Target: nitrogen regulatory protein P-II from Pseudomonadota.

Target sequence: MQKHEAKRVEIMIETVMLRRLTEALQSADVTGWSVLPVLGGSGRSGTWSREGQISRGTGMVQVVCLIRPEKLEPLLEAVYLVVERHIGVISVSDVKVLRAERF

Starting minibinder sequence: SKLAEFFADVIAYADANGLTSLLIQNESDEDEDDYYYDDDDYRDYSPRINLSDANGVVAAIFTASQRGGVLRVSRTDLR

Predicted complex (target, then binder):
């Protein structure tokens, strides 16, 4: 079985910014991602939860991409501009992928 | 763009030094409202990138500051 090097990119952002984020991913030729709702959390701005009041604050989502390493630079350029003006975090890790046809 | 070159340099440094993860966040929470101009060359931004080794220990920090179209880059080696 052949292993393939990949990058896992995790982007946590406000839900209201999701469309702009996915547009940026498409512009960087990223063809797949998953969106995970965030039920609540704690961070620099304190603790929040979706159970409290959804309209009071922005909910958060996490977007996860597995990409080929050569796509990392254009991905970061495209998504940083979406994230930098809002609450958000981008993390990148090295991973190995066993089923490359899914990229 | 100068931002793309900055990310490319950070990625190359991480690869060359076996630093396996990147965390990117804004350096400032706000209070500096310098982005009223929409041109990328006039945007003030201060990305901060932590590079960690396989144990999760931060080994280097890259910061960039763009003011008036000039990008300044700093690296702090924590090893």
């Amino acid at each position: 079985m052949q292993k393939h090097e990949a990058k896992r990119v995790e982007i946590m952002i406000e839900t209201v910014m999701l469309r702009r984020l996915t547009e940026a991913l498409q512009s960087a030729d990223v063809t797949g991602w998953s969106v995970l709702p965030v039920l609540g959390g704690s961070g620099r701005s304190g603790t929040w939860s979706r159970e409290g009041q959804i309209s009071r604050g922005t909910g958060m989502v996490q977007v996860v991409c597995l990409i080929r390493p050569e796509k990392l630079e254009p991905l970061l350029e495209a998504v940083y501009l979406v994230v930098e003006r809002h609450i958000g975090v981008i993390s990148v890790s090295d991973v190995k992928v066993l089923r490359a046809e899914r990229f | 763009s100068k931002l793309a070159e900055f990310f490319a340099d950070v990625i190359a440094y991480a690869d060359a030094n076996g630093l396996t993860s990147l965390l990117i966040q804004n350096e400032s929470d706000e209070d500096e409202d310098d982005y009223y101009y929409d041109d990328d060359d006039y945007r003030d931004y201060s990305p901060r990138i932590n590079l960690s080794d396989a144990n999760g220990v931060v080994a280097a920090i890259f910061t960039a500051s763009q003011r008036g179209g000039v990008l300044r880059v700093s690296r702090t080696d924590l090893r």

Every structure and binding outcome here came from prediction, not measurement.

## Candidate 1: I11F, S21L, P47Y

In the prediction, I11F, S21L and P47Y rendered the binder less sticky toward the target than the starting design, which remained the incumbent. I11, in the binder's first helix, had rested against target L72 and E73. S21, in its first strand, had grazed target V92, and P47, in its second, had met target Y80. The larger side chains may have crowded the interface, but the variant could not be placed reliably.

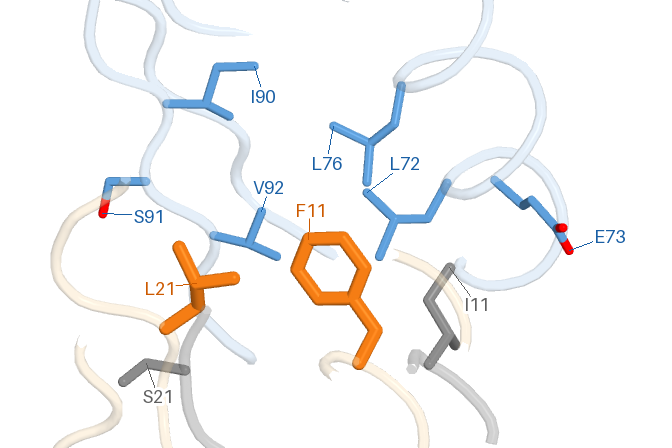
I11F and S21L near target L72, E73, L76 and I90–V92, with old side chains gray, new ones orange and target residues blue. Each close-up shows one of several predicted models, with close polar atoms joined by dashes; the text counts only contacts that most of the models share.

## Candidate 2: F7I, A8G, L22P

Applied to the incumbent, F7I, A8G and L22P disfavored predicted binding. In the binder's helix, F7 had lain against target L76, E77 and Y80, and A8 against target E73. Binder L22 had paired backbones with target V92. Glycine tends to loosen helices and proline cannot donate a backbone hydrogen bond, so each mutation was a plausible cause, though no dependable complex emerged.

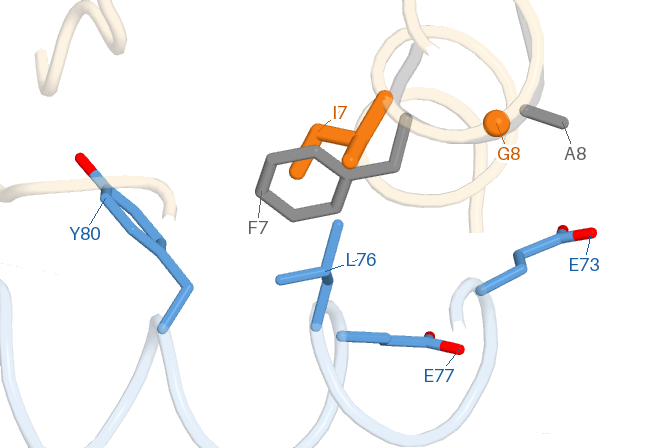
F7I and A8G, overlaid on the earlier pose, near target E73, L76, E77 and Y80.

## Candidate 3: F7N

For the F7N variant, binding was expected to be weaker than the incumbent's. Its placement was uncertain, but a small polar amide probably could not replace the broad contact the phenyl ring had made with L76, E77 and Y80 on the target helix.

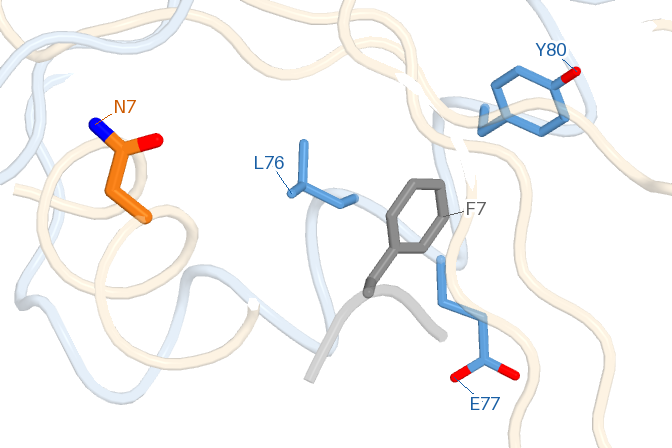
F7N, overlaid on the earlier pose, near target L76, E77 and Y80.

## Candidate 4: L3I, T20D, D29S

The combination of L3I, T20D and D29S hurt modelled binding and left the pose unresolved. Binder L3 had leaned on target Y80, T20 had paired backbones with target D94, and loop residue D29 had brushed target R44. An aspartate beside target D94 might have been repelled, although T20D was not tested alone.

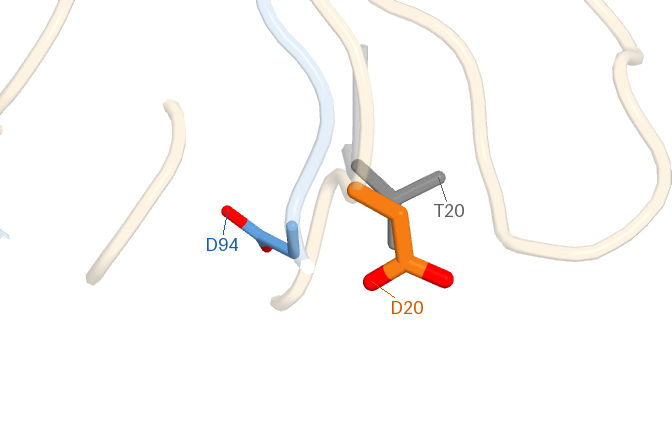
T20D beside target D94.

## Candidate 5: I24Y

According to the structural model, I24Y decreased binding. In the binder's first strand, I24 had nestled against target Y80 and I90 while hydrogen-bonding to the latter's backbone. No trustworthy pose resulted; tyrosine may have been too bulky for this space between the target's helix and strand.

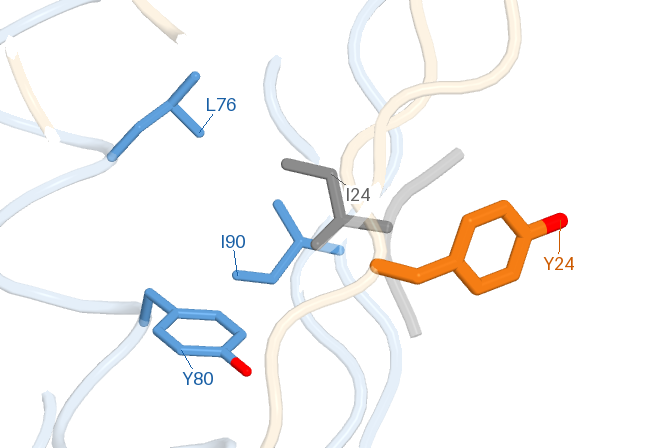
I24Y, overlaid on the earlier pose, near target L76, Y80 and I90.

## Candidate 6: F7M

Owing to F7M, the predicted complex weakened, and its geometry became uncertain. Methionine preserved hydrophobic character at the position that had faced target L76, E77 and Y80. Together with F7N, this suggested that the size and flat shape of the ring mattered.

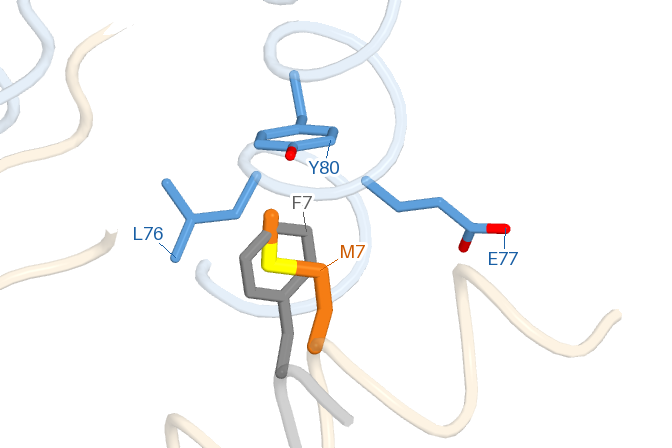
F7M near target L76, E77 and Y80.

## Candidate 7: L22N

L22N made the modelled binder less sticky toward the target. Leucine had met target V92 through both packing and backbone hydrogen bonding. Asparagine is less hydrophobic and less suited to strands, so it may have disturbed either interaction, but there was no reliable pose to check.

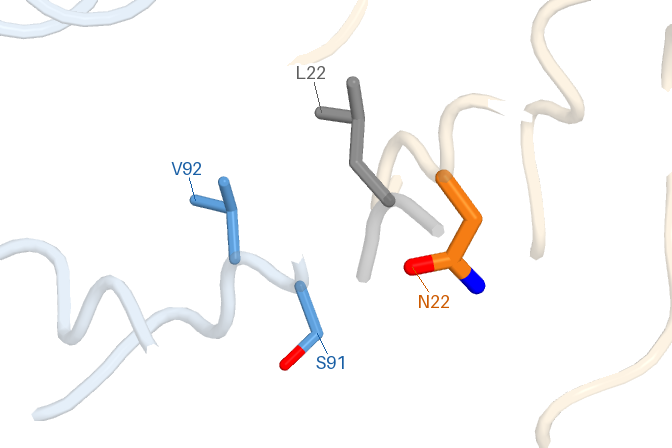
L22N, overlaid on the earlier pose, near target S91 and V92.

## Candidate 8: D44N

Applied to the incumbent, D44N favored predicted binding and was carried forward. This binder loop position went from no persistent contact to a slight touch on target E84, and removing a negative charge near that glutamate may have eased repulsion. Elsewhere, binder S21, L23 and Y45 gained packing against target S93, S91 and Y80, respectively, while binder D15 lost its salt bridge to target K7.

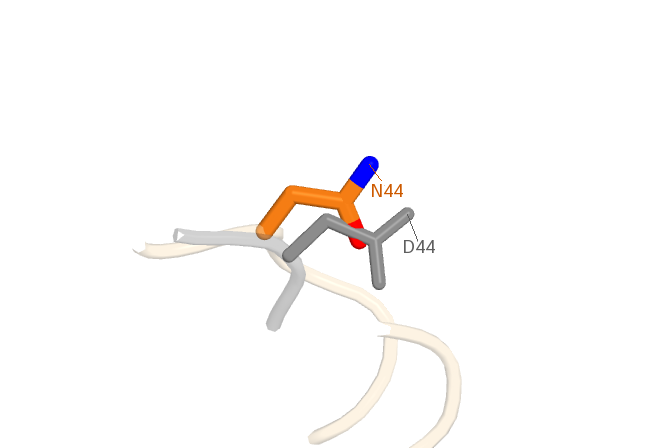
D44N, with no target residue close enough to draw.

## Candidate 9: E30Y

For the E30Y variant, expected binding was about on par with the incumbent's, and the mutation was not kept. The binder's loop glutamate had made no lasting contact, and tyrosine only skimmed target R85, apparently too lightly to matter.

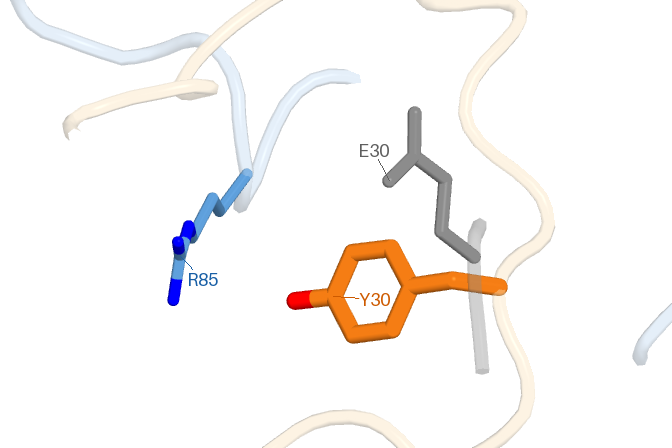
E30Y near target R85.

## Candidate 10: E30Y, D40E, L51A

Together, E30Y, D40E and L51A helped computed binding, and all three joined D44N in the incumbent. None of these binder positions had held a stable target contact, and afterward only loop residue E40 grazed target L81. The salt bridge from binder D15 to target K7 returned, while binder S21, L22 and Y45 lost packing against target S93, V92 and E84, respectively. These contacts did not clearly explain the gain, and no single mutation could be credited.

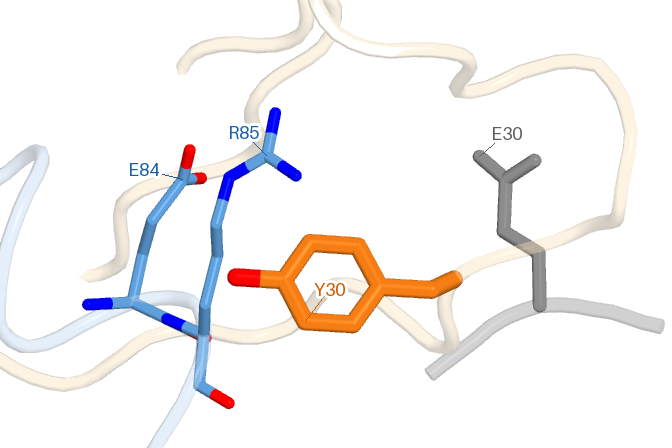
E30Y near target E84 and R85, with the old binder overlaid on the new pose.

## Candidate 11: I11S, Y30E, R43E

According to the model, I11S, Y30E and R43E decreased binding. Binder position 11 traded packing against target L72 and E73 for a hydrogen bond to that glutamate, while position 30 remained without a lasting contact. Binder loop residue R43 had hydrogen-bonded to the backbone of target L81, formed a salt bridge with target E84 and lain against target R85 despite their like charges. E43 kept none of this. The losses at either 11 or 43 could have been responsible.

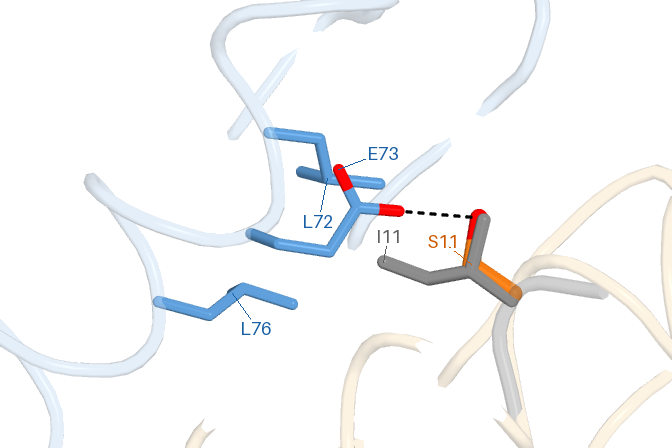
I11S near target L72, E73 and L76.

## Candidate 12: L23M, E40D, R43M

Owing to L23M, E40D and R43M, the predicted complex weakened greatly and had no dependable pose. Binder L23 had covered V89 and S91 on the target strand, whereas E40 had only brushed target L81. Methionine could not reproduce the salt bridge from binder R43 to target E84, a plausible cost that could not be separated from the other mutations.

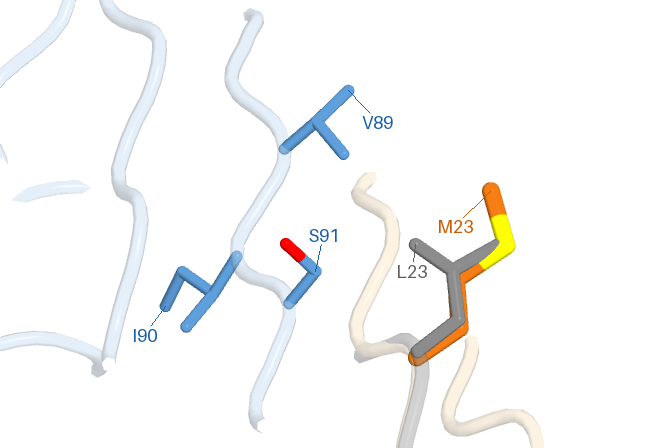
L23M near target V89, I90 and S91.

## Candidate 13: D33Y, E40D, G68D

D33Y, E40D and G68D left the modelled binder about as sticky as before, and the incumbent stood. Binder loop positions 33 and 68 had no persistent contact before or after, and shortening E40 removed its faint touch on target L81. That touch therefore seemed dispensable, which pointed toward L23M or R43M as the likelier problem in the previous candidate.

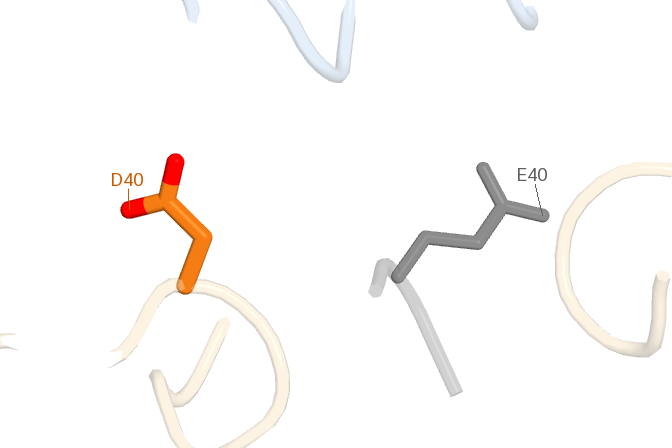
E40D, with the old binder overlaid on the new pose and no target residue close enough to draw.

## Candidate 14: S21L, L22D, I24L

Applied to the incumbent, S21L, L22D and I24L strongly disfavored predicted binding. Binder S21 had lightly met target V92 and S93, and L22 had paired backbones with target V92. Binder I24 had paired with target I90 and filled the space among target L76, Y80 and I90. The variant could not be positioned reliably. Aspartate's poor fit in strands and the loss of isoleucine's β-branched shape may both have undermined the pairing.

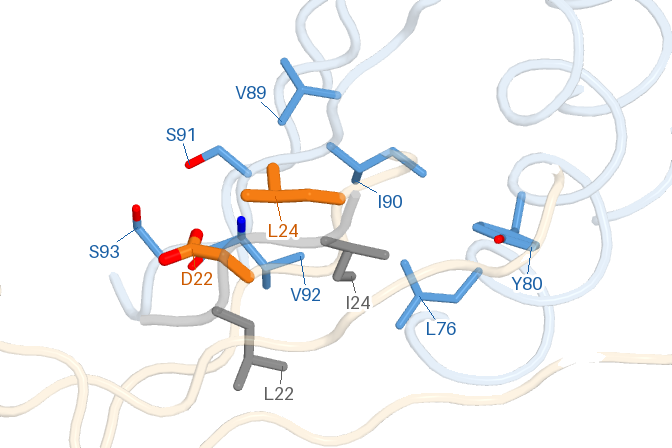
I24L and L22D, overlaid on the earlier pose, near target L76, Y80 and V89–S93.

## Candidate 15: I11Y, N26D, R43V

For the variant with I11Y, N26D and R43V, binding was expected to be far weaker than the incumbent's. With the pose uncertain, only the old contacts offered clues. Binder loop residue N26 had rested on target E84 and hydrogen-bonded to its backbone, so aspartate risked repulsion there, while V43 could not supply the salt bridge to that glutamate. Binder Y11 may also have crowded target L72 and E73.

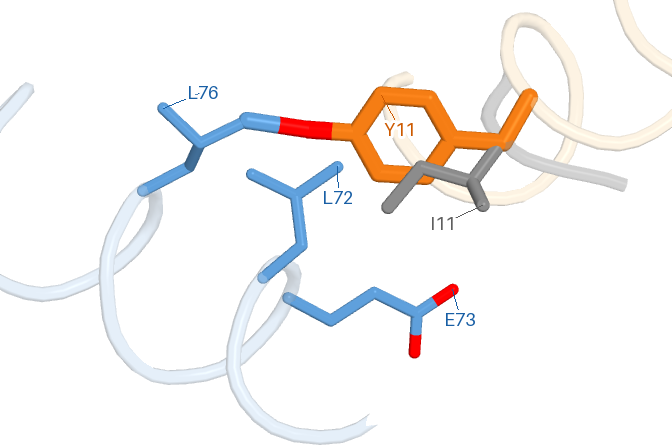
I11Y near target L72, E73 and L76.

## Candidate 16: P47V

The P47V change helped predicted binding and was kept. Valine sat against target Y80, as proline had. Nearby, binder Q25 and N44 gained backbone hydrogen bonds to target Y80 and R85, respectively, and binder E40 settled against target L81, while binder L23 lost its packing with target S91. Valine suits strands better than proline and may have let the second strand and adjoining loop seat more closely.

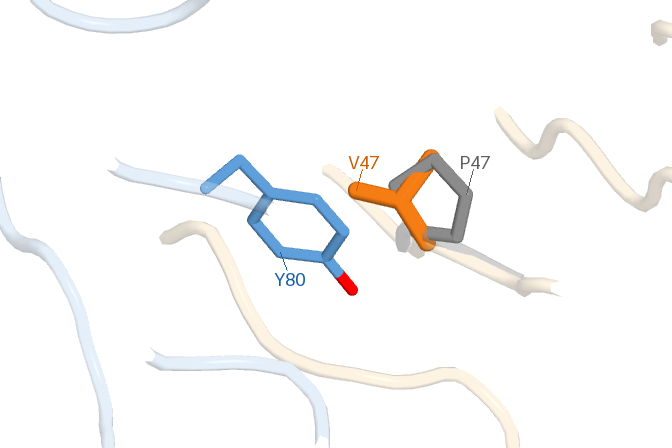
P47V beside target Y80.

## Final design

The best design carried E30Y, D40E, D44N, P47V and L51A, and its predicted binding was far better than the starting design's.

Final sequence: SKLAEFFADVIAYADANGLTSLLIQNESDYDEDDYYYDDEDYRNYSVRINASDANGVVAAIFTASQRGGVLRVSRTDLR

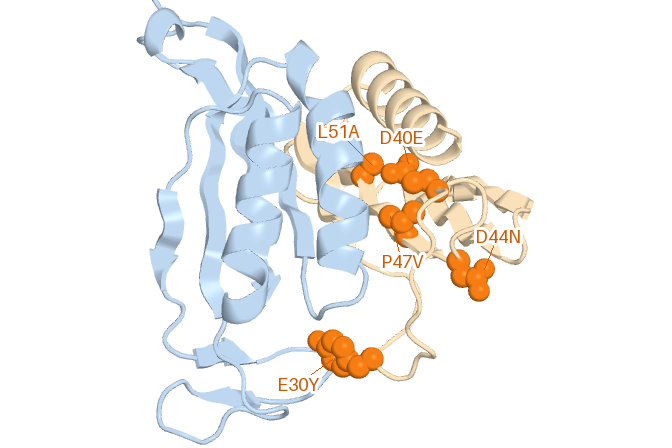
The final complex, with the target pale blue, the binder pale orange and side chains that differ from the start as orange spheres.

## What the predictions favored

The predictions favored a binder strand whose T20, L22 and I24 paired backbones with target D94, V92 and I90. Beside it, hydrophobic side chains covered the target helix: phenylalanine at binder position 7, isoleucine at 11 and 24, and valine rather than proline at 47. Around target E84, they favored the binder's positive R43 and neutral amides at 26 and 44, while binder D15 paired with target K7.

Single mutations argued against asparagine or methionine at binder position 7, asparagine at 22 and tyrosine at 24. The evidence for positions 11, 20, 26 and 43 came only from combinations. More tentatively, it argued against aromatic or small polar residues at 11, against losing the arginine at 43, and against acidic side chains facing target E84 or D94.